The target is a PRD domain-containing protein from Thermoactinomycetaceae.

Target sequence: MLPEEVKKRLDLLLDSRQIQPDIYDKVRKNLNRLIREGSIHPDSDSIGPFTSHLAIAVERIKNGKAITETNKQVEELVTDNPDLYRQSDRLLQRCLGQTEHSATKAEIGFITLYMTLVRKNRM

Starting binder: DDEILSKLELNLMSLYIYLMKSNSGYIKEIKKFIKELQKIIDEFRINGSGDEEKAEKLIKEVEKFIKKLQ

This is the structural model for those sequences.
């Protein structure tokens, strides 16, 4: 059971050929798991942007094009939230599955920020 | 193209962090820039490309604004 906004975002990316069906399915399954566990809130204003970012990041990483550039603010967020960083790393690994490319610290850090946003209800 | 999207994403990430700190007198302006960045980012994501001139102008404007927050 996907939130409407998550489904709309994934459908749009798949239909525009920006992601492949295996990425659609892995992102869907992992977001559902996080919602079921209470780790993220489906009513968050950031759930849509998070969904789009995660799906595109997974596609990008699988193609060997992981973003490497970060900034001081994201680095500080990661330093202040080591457990959430590890959770974000695991989320990316689950969405990537078996691949010859791995996520960079920058990509994990971006997911860490989104995880802080989506664990809160509406702002 | 990839470079432009990366810069848009970095600017967006920085603004989210400043918004979460909730200690800025610029909250309305931060939210305005977040919406503008999200819109352009979505266009690049959906179409695989976008209006690069518009994106570069927004990147510079947001970078200047972020310096004021520091």
């Amino acid at each position: 059971m996907l939130p409407e906004e998550v489904k709309k975002r994934l459908d749009l990316l798949l239909d525009s050929r920006q992601i492949q069906p295996d990425i659609y399915d892995k992102v869907r399954k992992n977001l559902n798991r996080l919602i079921r566990e209470g780790s993220i809130h489906p009513d968050s204003d950031s759930i849509g942007p998070f969904t789009s970012h995660l799906a595109i990041a997974v596609e990008r990483i699988k193609n060997g094009k992981a973003i490497t550039e970060t900034n001081k603010q994201v680095e500080e967020l990661v330093t202040d939230n080591p457990d959430l960083y590890r959770q974000s790393d695991r989320l990316l690994q689950r969405c990537l599955g078996q691949t010859e490319h791995s996520a960079t610290k920058a990509e994990i850090g971006f997911i860490t920020l989104y995880m802080t946003l989506v664990r809160k209800n509406r702002m | 193209d990839d470079e432009i999207l990366s810069k848009l994403e970095l600017n967006l990430m920085s603004l989210y962090i400043y918004l979460m700190k909730s200690n800025s007198g610029y909250i309305k302006e931060i939210k305005k820039f977040i919406k503008e960045l999200q819109k352009i980012i979505d266009e690049f994501r959906i179409n695989g490309s976008g209006d690069e001139e518009k994106a570069e102008k927004l990147i510079k404007e947001v970078e200047k604004f972020i310096k004021k927050l520091q």

All structures and outcomes here are computed, so each mutation's effect is inferred from a model of the complex rather than measured.

## Design 1: M20L

Problem: Met20, in the binder's first helix, rests against the target's Leu117. How does M20L compare with the starting binder, our first reference?

Solution: Predicted affinity is higher, and this design becomes the reference. Leu20 keeps the Leu117 contact. Being less flexible than methionine, leucine may settle against this hydrophobic surface at a lower cost.

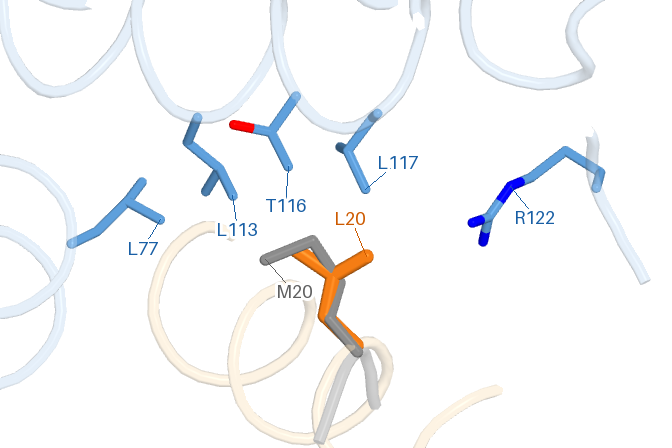
M20L near the target's Leu113 and Leu117, with the old side chain gray, the new one orange and target residues blue. Only one of the repeated predictions is pictured each time, with dashes for its possible hydrogen bonds; only those that persist from model to model count as bonds in the text.

## Design 2: D2Y

Problem: The binder's Asp2, at the start of the first helix, only grazes the target's Lys65. What does D2Y do?

Solution: Predicted affinity is essentially unchanged, so the reference stays. Tyr2 lies against the target's Arg60 and Lys65, but contact with such flexible side chains may be worth little.

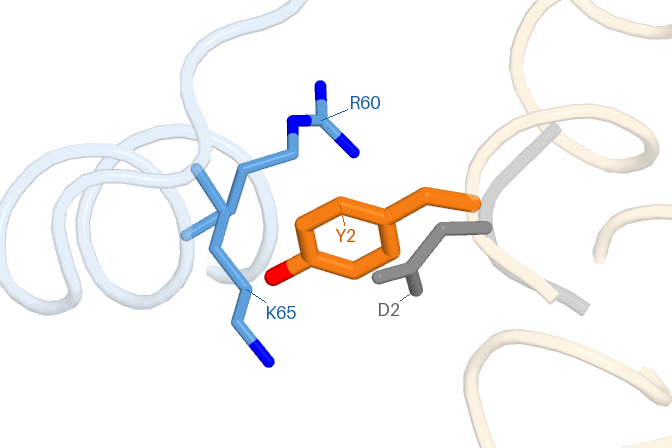
D2Y with the target's Arg60 and Lys65.

## Design 3: R45Y

Problem: Arg45, in the binder's second helix, contacts the target's Ser52, His53 and Ile56 and hydrogen-bonds to His53. What follows from R45Y?

Solution: The mutation is predicted to stabilize the complex greatly, and it joins M20L in the reference. Tyr45 keeps the same partners and the hydrogen bond. Elsewhere, the binder's Glu9, Ile17 and Gln38 gain contact with the target's Phe110, Leu77 and Pro49, respectively, while the binder's Tyr16 leaves the target's Tyr114.

A rigid ring probably fills this site better. It also removes a positive charge that, in the starting design, sat near the target's Arg9.

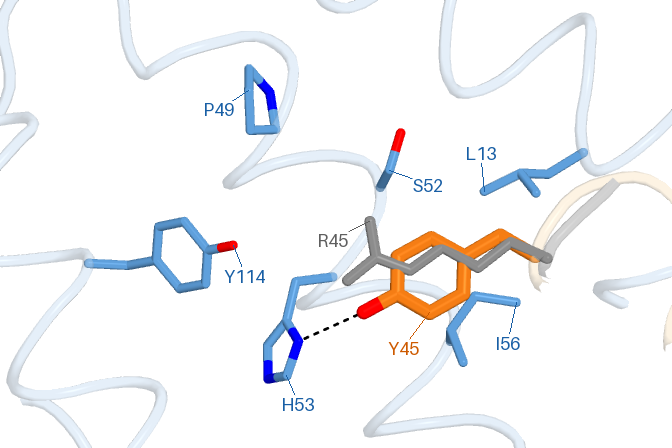
R45Y with the target's Ser52, His53 and Ile56.

## Design 4: E9S

Problem: In the reference, Glu9 of the binder's first helix forms a salt bridge with the target's Arg60 and touches its Phe110. How does E9S fare?

Solution: Predicted affinity is much lower, and Glu9 is kept. Ser9 makes no lasting contact with the target, probably because it lacks both the reach and the charge to pair with Arg60.

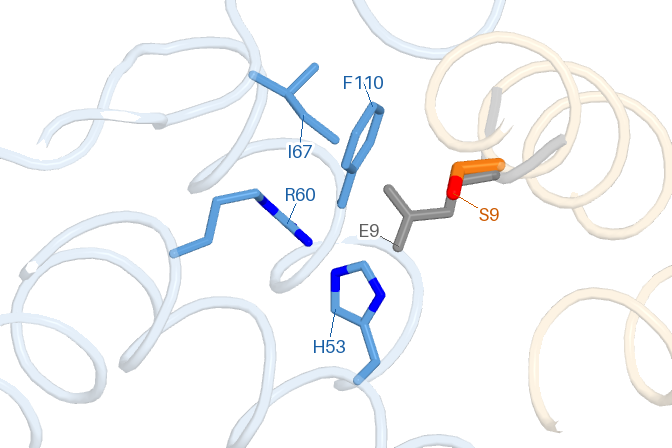
E9S with the target's Arg60 and Phe110.

## Design 5: I46F

Problem: Ile46, in the binder's second helix, touches the target's Leu12 and makes a backbone hydrogen bond to its Ser16. Does I46F change the picture?

Solution: The complex is predicted to be about as stable as before, and Ile46 stays. Phe46 keeps both interactions and also reaches the target's Arg9 and Leu13. The extra contact brings no evident benefit.

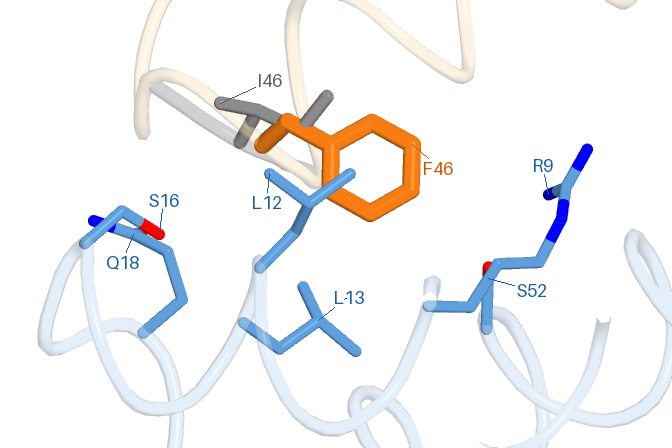
I46F with the target's Arg9, Leu12, Leu13 and Ser16.

## Design 6: Y18N

Problem: Tyr18, in the binder's first helix, lies against the target's Gln73 and hydrogen-bonds to it. What happens with Y18N?

Solution: Predicted affinity holds level, and the reference stands. Asn18 only brushes Gln73, while the binder's Ile17 and Lys21 lose touch with the target's Leu77 and Glu76, respectively. These interactions appear dispensable.

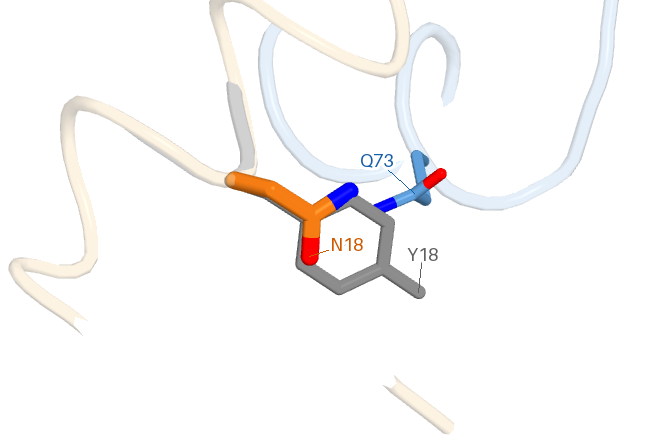
Y18N with the target's Gln73.

## Design 7: L10N

Problem: Leu10, in the binder's first helix, sits against the target's Phe110 and its loop residues Glu69, Thr70 and Asn71. What is the effect of L10N?

Solution: There is no clear shift in predicted affinity, so Leu10 remains. Asn10 touches Thr70 and hydrogen-bonds to Asn71 and the backbone of Glu69. It gives up Phe110, and the binder's Ser6 and Ile17 lose the target's Ile67 and Leu77, respectively. The new polar bonds may offset the lost packing.

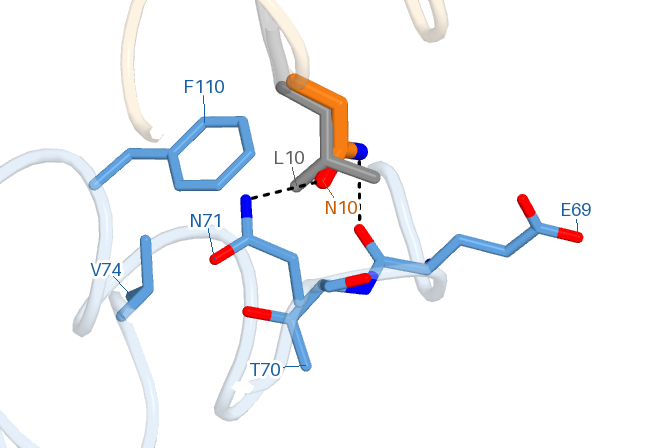
L10N with the target's Glu69, Thr70, Asn71 and Phe110.

## Design 8: S14A

Problem: The binder's Ser14, a helical turn further along, hydrogen-bonds to the target's Asn71. Where does S14A leave the complex?

Solution: Its predicted stability is similar, and the mutation is not kept. Ala14 rests against the target's Gln73, while the binder's Leu10 gains a backbone hydrogen bond to Asn71, possibly replacing the serine's.

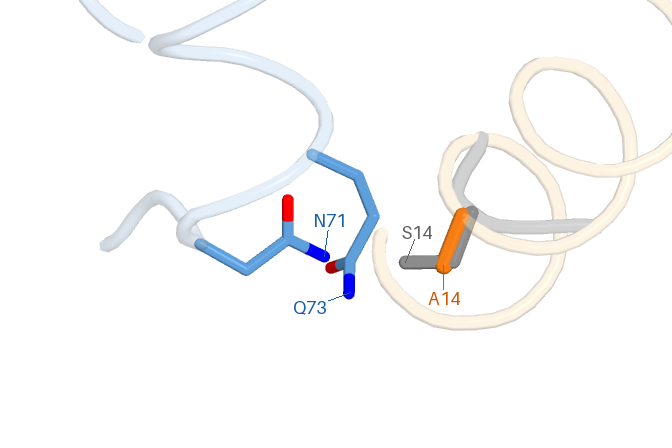
S14A with the target's Asn71 and Gln73.

## Design 9: D2G

Problem: The binder's Asp2 still has only its glancing contact with the target's Lys65. What comes of D2G?

Solution: Predicted affinity hardly moves, and the reference is unchanged. Gly2 has no persistent target contact. With aspartate, tyrosine and glycine performing alike, this position probably contributes little.

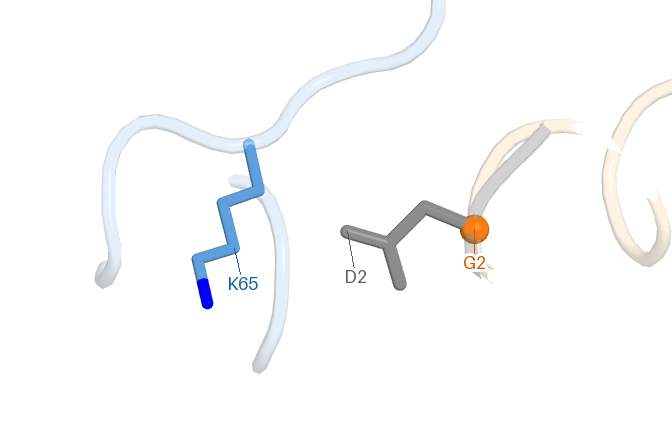
D2G with the target's Lys65.

## Design 10: Y18F

Problem: The binder's Tyr18 both touches and hydrogen-bonds to the target's Gln73. How does Y18F, which removes the hydroxyl, compare?

Solution: The two are comparable in predicted affinity, so Tyr18 stays. Phe18 still leans on Gln73, and the binder's Ile46 picks up the target's Leu13. As with Y18N, the hydrogen bond seems unnecessary.

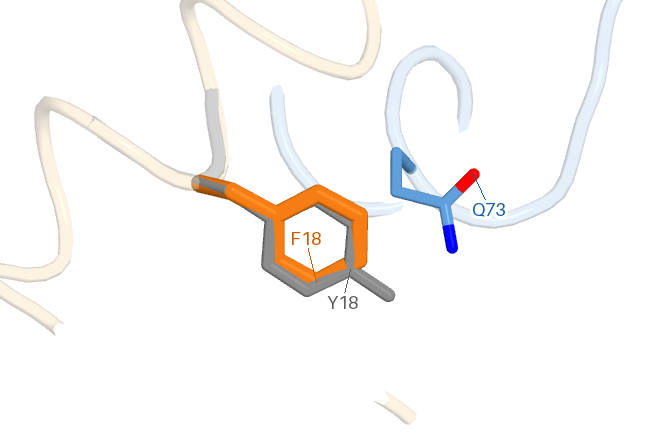
Y18F with the target's Gln73.

## Design 11: I46T

Problem: The binder's Ile46 meets the target's Leu12 with its side chain and Ser16 with its backbone. What does the smaller, more polar I46T do?

Solution: It leaves predicted affinity about where it was and is not adopted. Thr46 preserves both interactions, as phenylalanine did, which may explain the tolerance here.

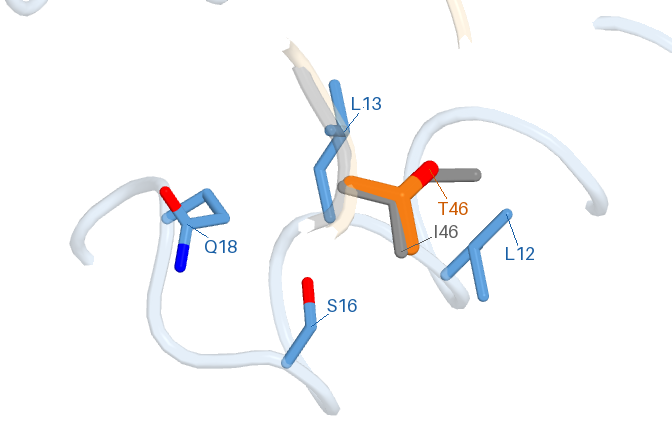
I46T with the target's Leu12 and Ser16.

## Design 12: Q70E

Problem: Gln70, at the binder's nonhelical C-terminal tip, skims the target's Gln73. Does adding a negative charge with Q70E matter?

Solution: No real change in stability is predicted, and Gln70 remains. Glu70 is just as loosely associated with Gln73 and forms no salt bridge, so it is probably too peripheral to count.

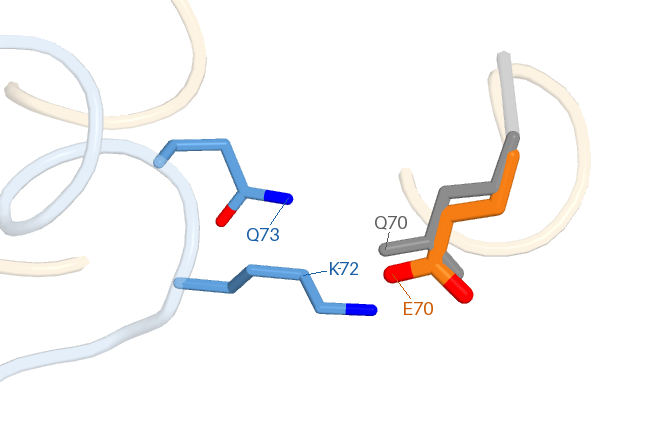
Q70E with the target's Lys72 and Gln73.

## Design 13: K21N

Problem: Lys21, in the binder's first helix, forms a salt bridge with the target's Glu76. What is the result of K21N?

Solution: Predicted affinity is much the same, and the reference stays. Asn21 has no stable partner on the target. The lost salt bridge may be exposed to water, where charge pairs often add little.

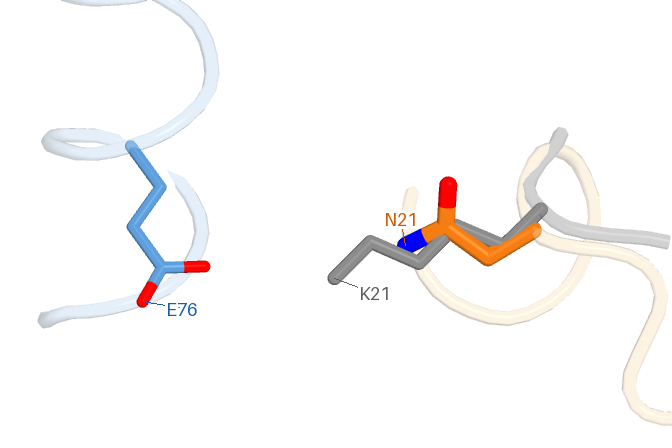
K21N with the target's Glu76.

## Design 14: E9K

Problem: The binder's Glu9 pairs with the target's Arg60 and touches its Phe110. What happens when E9K reverses the charge?

Solution: The mutation is predicted to destabilize the complex severely, and it is dropped. Lys9 contacts the target's His53, Ile67 and Phe110 and forms a salt bridge with its Glu107. The binder's Gln38 gains a hydrogen bond to the target's Tyr114, while the binder's Ile17 loses the target's Leu77.

Serine and lysine both forfeit the Arg60 pairing, suggesting that this particular salt bridge matters and that new contacts do not replace it.

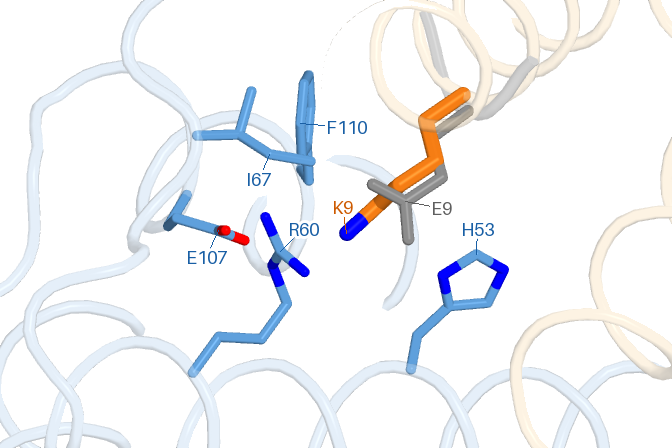
E9K with the target's His53, Arg60, Glu107 and Phe110.

## Design 15: L5G

Problem: Leu5, early in the binder's first helix, makes only marginal contact with the target's Arg60. How does L5G fare?

Solution: Predicted affinity is far lower, so Leu5 is retained. Gly5 makes no consistent target contact, and the binder's Glu9 loses both Arg60 and Phe110 on the target. Glycine may loosen the helix or remove support that holds Glu9 in place a turn away.

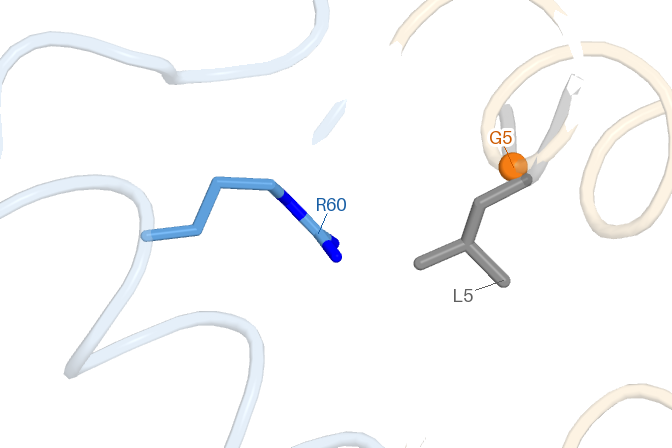
L5G with the target's Arg60.

## Design 16: L10Y

Problem: The binder's Leu10 touches the target's Glu69, Thr70, Asn71 and Phe110. What does the bulkier L10Y do?

Solution: The design roughly matches the reference in predicted affinity and does not replace it. Tyr10 lies along Glu69 and Asn71, with a backbone hydrogen bond to the latter. The binder's Ser6 and Glu9 lose the target's Ile67 and Phe110, respectively, but the Arg60 salt bridge survives. The target's loop seems to accommodate quite different side chains.

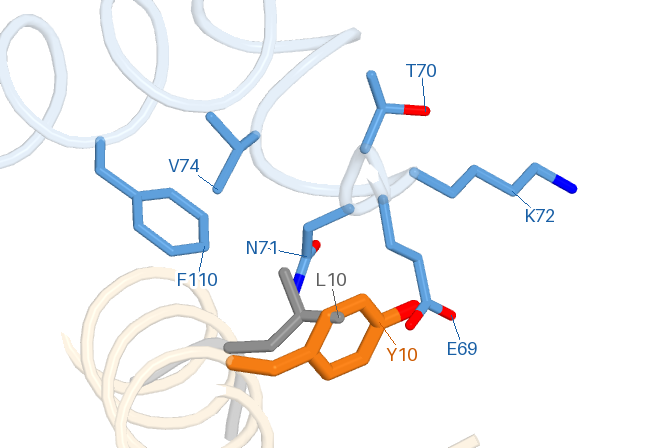
L10Y with the target's Glu69, Thr70, Asn71 and Phe110.

## Design 17: Y45N

Problem: The binder's Tyr45 covers the target's Ser52, His53 and Ile56 and hydrogen-bonds to His53. What follows from Y45N?

Solution: A large destabilization is predicted, and Tyr45 stays. Asn45 touches only Ile56. The binder's Glu9 loses the target's Arg60 and Phe110, and the binder's Ile17 loses the target's Leu77. Asparagine is neutral too, so removing arginine's charge is evidently not enough, and the ring's size and shape probably matter.

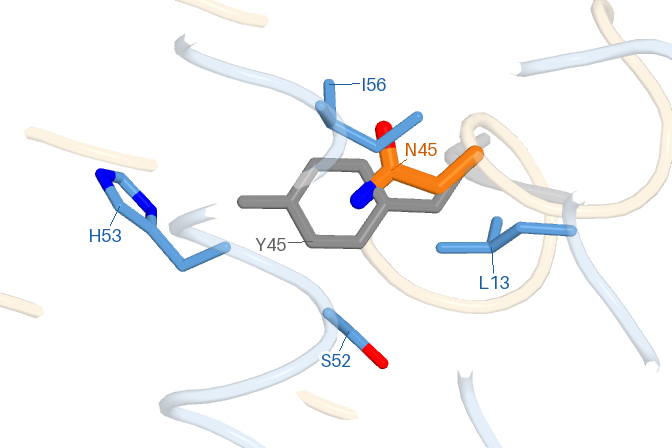
Y45N with the target's Ser52, His53 and Ile56.

## What the predictions favor

The best design is Design 3, which carries M20L and R45Y and has much higher predicted affinity than the starting binder.

Final binder: DDEILSKLELNLMSLYIYLLKSNSGYIKEIKKFIKELQKIIDEFYINGSGDEEKAEKLIKEVEKFIKKLQ

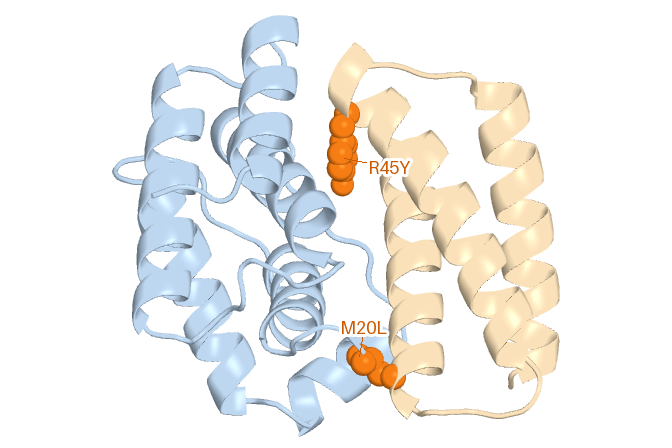
The final complex, with the target pale blue, the binder pale orange and the side chains changed by M20L and R45Y as orange spheres.

The predictions favor tyrosine at binder position 45, against the target's Ser52, His53 and Ile56, and leucine over methionine at position 20, where it meets the target's Leu117 and Met123. They also favor glutamate at position 9, paired with the target's Arg60 and apparently supported by the binder's Leu5. That salt bridge disappears in every design with a large predicted loss.

The binder's Met13, Tyr16 and Ile17 cover a largely hydrophobic target patch that includes Val74, Phe110, Leu113 and Leu117, and the binder's Asp42 pairs with the target's Arg9. These positions are not mutated, so their importance is untested. Binder positions 2, 10, 14, 18, 21, 46 and 70 tolerate the substitutions tried, without a predicted gain.

The changes to avoid, according to the predictions, are shrinking or reversing the charge of the binder's Glu9, putting glycine at position 5, and trading the ring at position 45 for a short polar side chain.